Side-chain changes in a minibinder designed against TsaE

The target, tRNA threonylcarbamoyladenosine biosynthesis protein TsaE from an unclassified Parcubacteria group bacterium: MPQLSGRRISDGLFFLSGGPFVSIVQDMKIKSDSEKTTRRIAAILAEEIVRTKKAREAFVVALQGDLGSGKSTFARGFIRGCGIKARVPSPSFLIYRRYSTRNPKFNFENIYHLDLYRLQKNAAANELKKLGWDEIVRGRNIVLIEWADKTRGLIPKNSMRVTFFYGREENERIISIKSRR

The starting 66-residue minibinder: MSSRVLYVVLKMVAGRDEAKENGMTPEEFAKKVIEEERPKLTPEELKEVEEKGEEFVKEWKEELKQ

The site was a target helix bearing Thr37, Arg40, Ile41, Ile44 and Glu48, together with a neighboring strand bearing Met28 and Ile30 and a loop containing Asp33. The binder laid its first helix along this surface, with Glu63 reaching Arg40 from its third helix. Nothing was measured at the bench: all structures and outcomes here are computed predictions. Each variant was built on, and compared with, the best design so far, called the current lead.

The first variant was Leu10→Glu, in the binder's first helix, where leucine rested against target Ile30, Ile41 and Ile44. It ranked far worse, and the model could not place the binder with confidence. A carboxylate among those isoleucines would probably lose its water and find nothing to pair with.

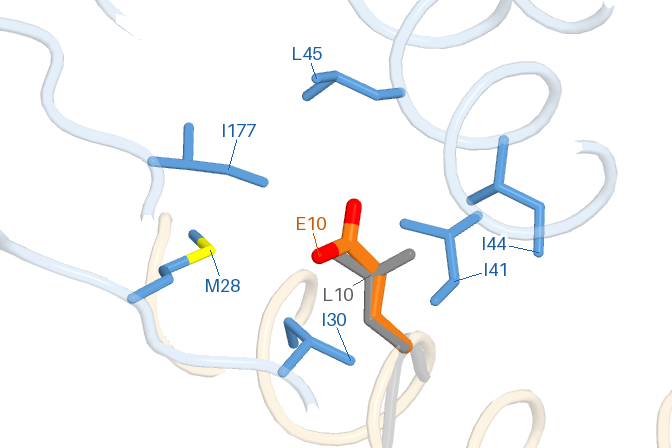
Leu10→Glu overlaid on the earlier pose near target Ile30, Ile41 and Ile44, with the old side chain gray, the new one orange and target residues blue. Only one of the repeated predictions is pictured each time, with dashes for its possible hydrogen bonds; the text follows the consensus of the predictions, so the two can differ.

Leu10→Asn put a neutral amide in place of the same leucine. This also ranked far worse and gave no reliable pose. Since asparagine has no charge, polarity alone seemed enough to spoil the fit to this greasy patch.

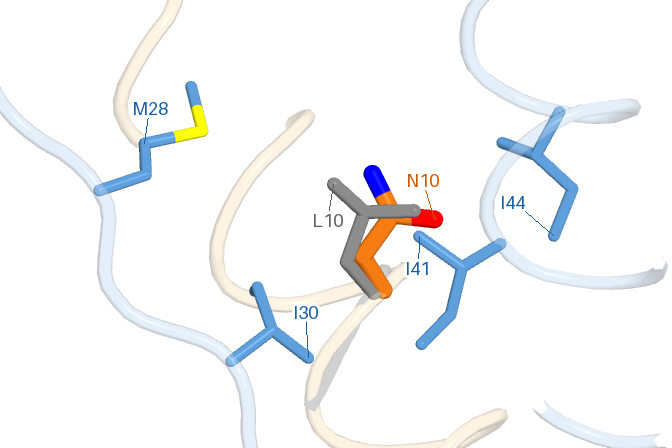
Leu10→Asn overlaid on the earlier pose, with target Met28, Ile30, Ile41 and Ile44.

Glu21→Arg reversed a charge farther along the first helix, at a position with no steady target contact. The variant ranked better and became the current lead. Arg21 formed a salt bridge with target Asp33, so the gain plausibly came from offering a positive charge to an acidic loop.

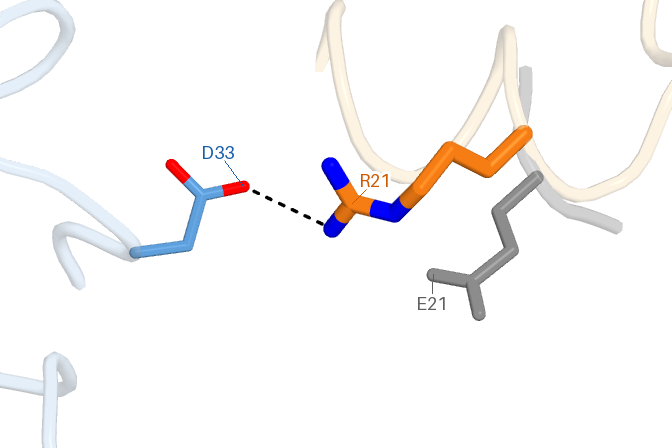
Glu21→Arg and target Asp33.

Glu18→Asp shortened a binder side chain that only grazed target Asp33. The ranking was essentially unchanged, and Glu18 stayed. Aspartate grazed Asp33 too, keeping the same charge at the rim. Binder Glu63 regained its salt bridge to Arg40, without evident benefit.

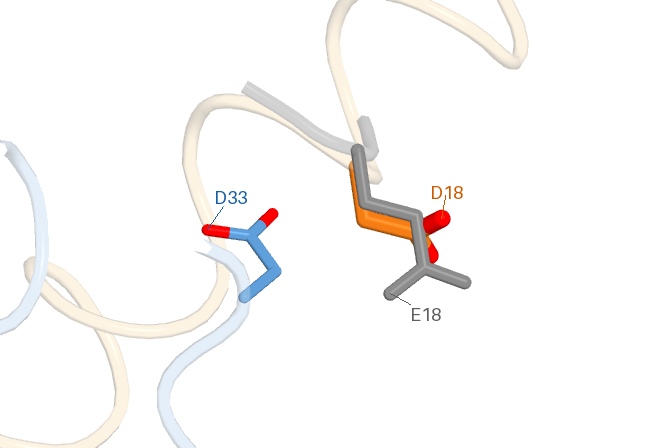
Glu18→Asp and target Asp33.

Val13→Ala and Ala14→Val came together in the first helix, where Val13 lay against target Arg40 and Ile44, and Ala14 against Ile41. The pair ranked worse. Ala13 only brushed the target, Val14 still met Ile41, and the pose shifted. Binder Leu6 and Tyr7 left the Met28 strand for target Leu45 and Leu13, respectively. Moving bulk along the helix may have changed how it sat, though neither mutation could be blamed separately.

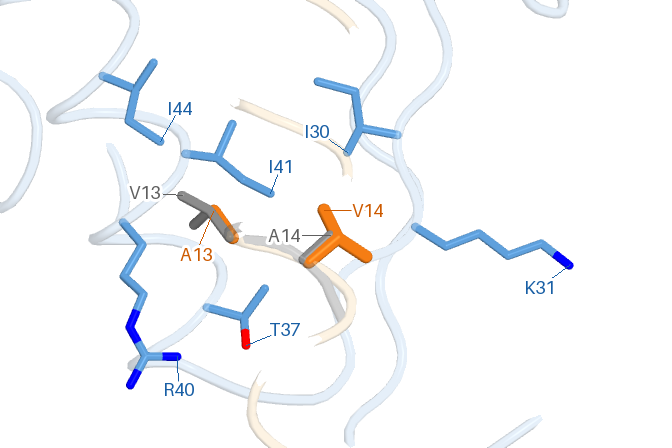
Val13→Ala and Ala14→Val, with the old binder overlaid on the new pose near target Ile30, Arg40, Ile41 and Ile44.

Ala14→Glu changed only the alanine facing target Ile41. It ranked worse than the current lead. Glu14 reached Ile30 and Lys31 and hydrogen-bonded to the Lys31 backbone, but the Ile41 contact went, as did a salt bridge that binder Asp17 had been making with Arg40. The new bond apparently did not repay the cost of fitting a larger side chain here.

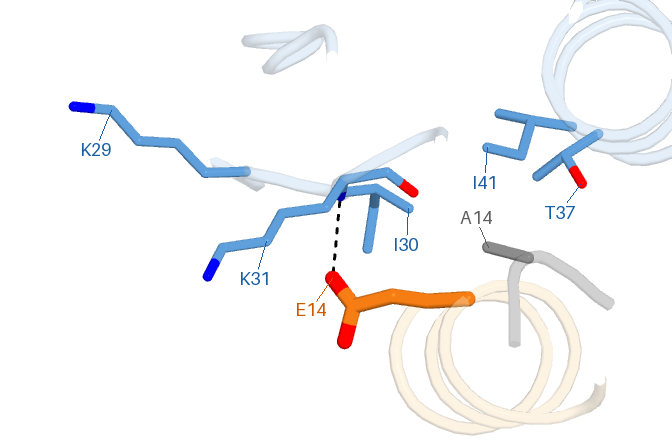
Ala14→Glu with target Ile30, Lys31, Thr37 and Ile41.

The next variant combined Met1→Ala and Val13→Ile. Met1, in the binder's N-terminal loop, lay against target Glu48 and made a backbone hydrogen bond to it, while Val13 touched Arg40 and Ile44. The result ranked worse. Ala1 kept the hydrogen bond but lost the packing, Ile13 kept only Arg40, and binder Tyr7 lost Ile30. Thinner nonpolar contact was a likely cause, but either mutation could have been responsible.

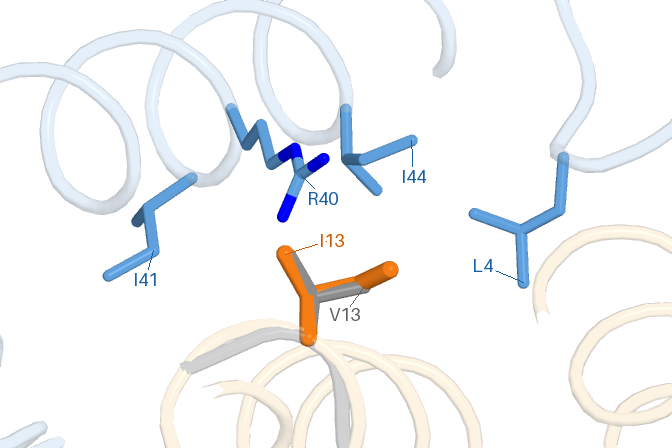
Val13→Ile, with the old binder overlaid on the new pose near target Arg40, Ile41 and Ile44.

Met1→Tyr was paired with Tyr7→Phe, replacing the methionine at target Glu48 and a first-helix tyrosine that covered Met28 and Ile30. This ranked far worse. Yet Phe7 kept both partners, Tyr1 kept the Glu48 interactions and added Arg51, and binder Ser3 gained target Ile24. The contacts did not explain the drop.

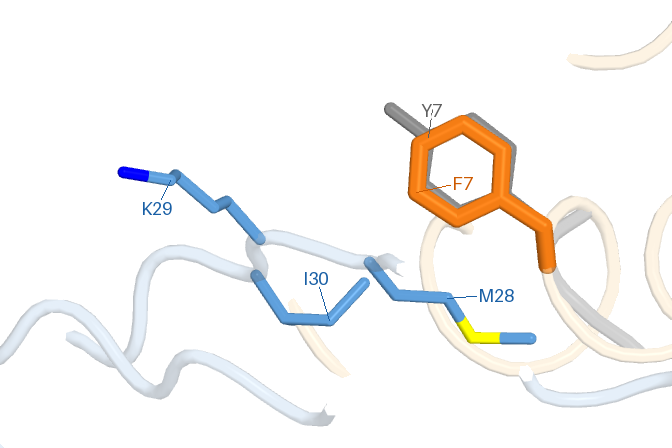
Tyr7→Phe, with the old binder overlaid on the new pose near target Met28, Lys29 and Ile30.

Leu10→Phe arrived with Asp17→Asn, both in the first helix. Leu10 sat among target Ile30, Ile41 and Ile44, while Asp17 paired with Arg40 but lay near the like-charged Asp33. The combination ranked better, and both mutations were carried forward. Phe10 kept the isoleucines and also reached Met28 and Leu45, and Asn17 rested against Asp33 and hydrogen-bonded to it. Fuller coverage of the nonpolar patch and relief of repulsion could each have helped, and they were not tested apart. The gain came despite losing the Asp17 and Arg21 salt bridges, Tyr7's contact with Ile30 and Ala14's with Ile41.

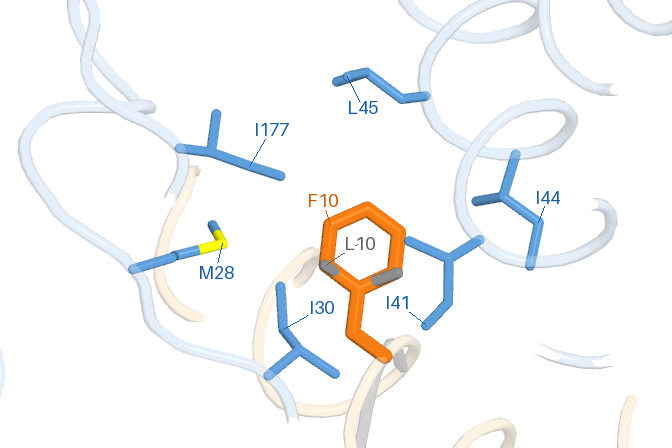
Leu10→Phe, with the old binder overlaid on the new pose near target Met28, Ile30, Ile41, Ile44 and Leu45.

Met1→Gln and Ala14→Ile replaced the methionine against target Glu48 and an alanine that by now only skimmed Ile30, Lys31, Asp33 and Thr37. The variant ranked far worse, with no trustworthy pose. Crowding at position 14 would fit the valine and glutamate results, but the loss of Met1 could also have contributed.

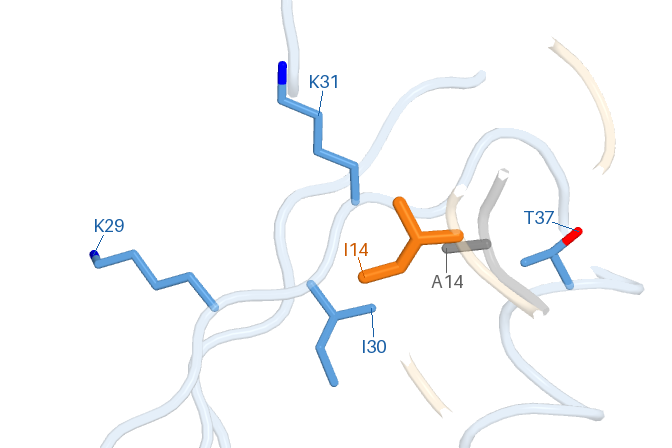
Ala14→Ile with target Lys29, Ile30, Lys31 and Thr37.

Trp60→Tyr changed a residue in the binder's third helix that had no consistent contact with the target. It ranked better and took over as the current lead. Tyr60 made no steady contact either, but binder Arg16 gained a hydrogen bond to Thr37 and Glu63 a salt bridge to Arg40, while Asn17 lost its packing against Asp33. The effect was presumably indirect, perhaps through the smaller ring letting the binder's helices settle differently.

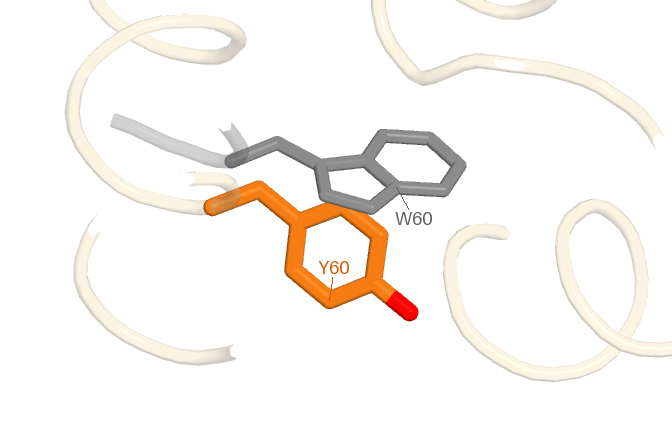
Trp60→Tyr, with no target residue close enough to be drawn.

Arg16→Tyr replaced a first-helix residue that hydrogen-bonded to target Thr37 but sat near the like-charged Arg40. This one ranked far worse. Tyr16 found no stable partner, the pose moved and the Glu63 bridge to Arg40 broke, although binder Asn17 picked up Thr37. The long, flexible arginine may have supported this polar edge in a way that outweighed its repulsion.

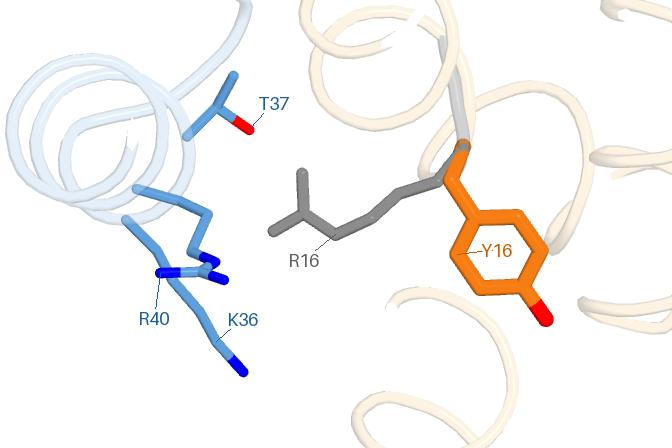
Arg16→Tyr with target Lys36, Thr37 and Arg40.

Phe10→His swapped the binder ring that spanned target Met28, Ile30, Ile41, Ile44 and Leu45. Histidine ranked far worse. In a shifted pose it kept the isoleucines and hydrogen-bonded to the Ile41 backbone, but no longer reached Met28 or Leu45. As with glutamate and asparagine, the likely problem was a polar group in a nonpolar patch, which neither a ring nor a hydrogen bond made up for.

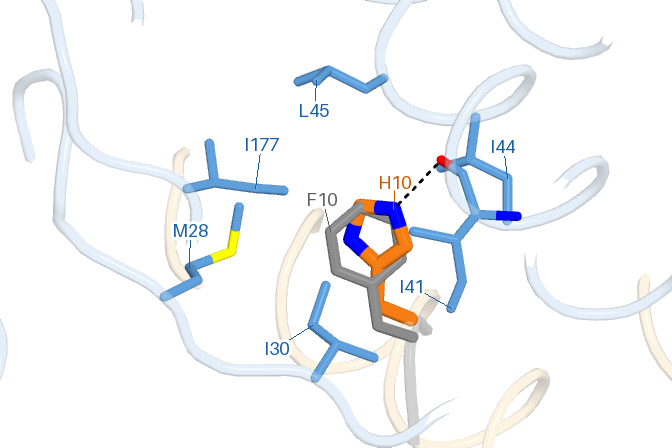
Phe10→His with target Met28, Ile30, Ile41, Ile44 and Leu45.

Ser3→Leu altered the start of the binder's first helix, where serine had initially hydrogen-bonded to target Gln26 and now nestled against Ile24. The mutation ranked worse. Leu3 lost Ile24 and made only glancing contact with Met28. It may have been too large for the spot, and serine is also generally better suited to the beginning of a helix.

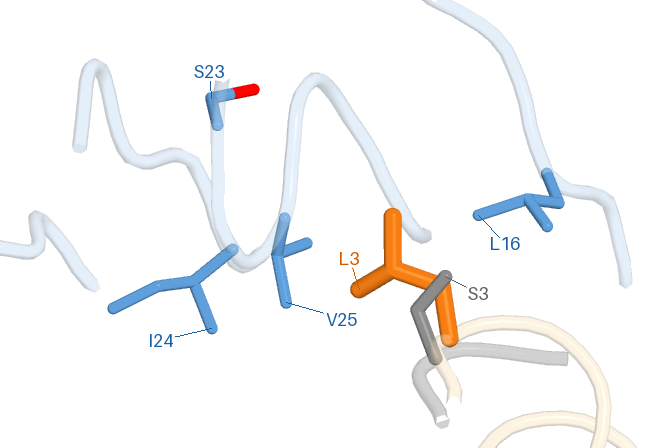
Ser3→Leu, with the old binder overlaid on the new pose near target Ser23, Ile24 and Val25.

Met1→Tyr was then made alone, again replacing the binder methionine that lay against target Glu48 and bonded to it through the backbone. It ranked worse, so Met1 stayed. Tyr1 kept both interactions, but the pose shifted and binder Leu6 came against Glu48. A rigid ring may have fitted less easily than flexible methionine. Tyr1 could therefore have contributed to the earlier drop with Tyr7→Phe, though that was on a different lead.

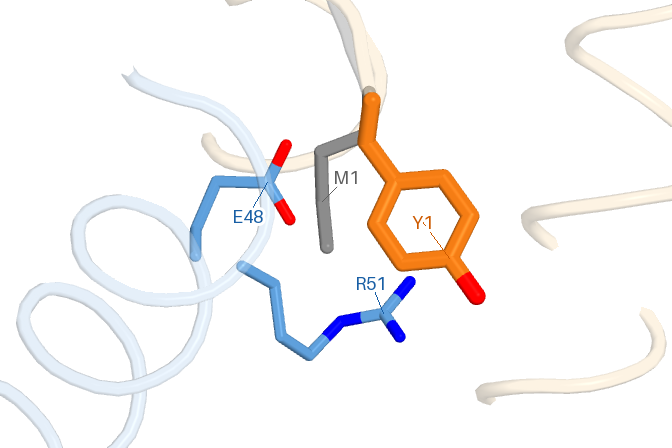
Met1→Tyr with target Glu48 and Arg51.

The best design overall carried Leu10→Phe, Asp17→Asn, Glu21→Arg and Trp60→Tyr. It ranked far better than the start, and its interface was predicted with confidence.

Its sequence: MSSRVLYVVFKMVAGRNEAKRNGMTPEEFAKKVIEEERPKLTPEELKEVEEKGEEFVKEYKEELKQ

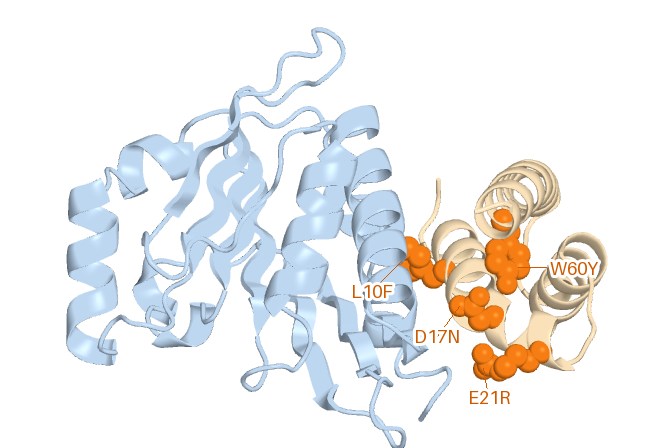
The final complex, with the target pale blue, the binder pale orange and the side chains that differ from the start as orange spheres.

Against this target, the predictions favored a large nonpolar side chain at binder position 10, covering target Met28, Ile30, Ile41, Ile44 and Leu45. Phenylalanine filled that role in the best design, although its benefit was never separated from that of Asn17. Around it, binder Leu6 and Tyr7 covered Met28, Val9 met Ile44, and Val13 met Arg40. Small residues were preferred at positions 3 and 14, and methionine at position 1 beside Glu48.

At the polar edge, the predictions favored a neutral or positive partner for target Asp33, supplied by binder Asn17 and earlier by Arg21, whose salt bridge did not persist. Binder Arg16 bonded to Thr37, Glu59 and Glu63 paired with Arg40, and Glu63 also paired with Lys36. Tyrosine was preferred to tryptophan at position 60, away from direct contact. The changes to avoid were polar or charged residues at position 10, added bulk at 3 or 14, and tyrosine at 1 or 16, even where they brought a new contact or removed a like charge.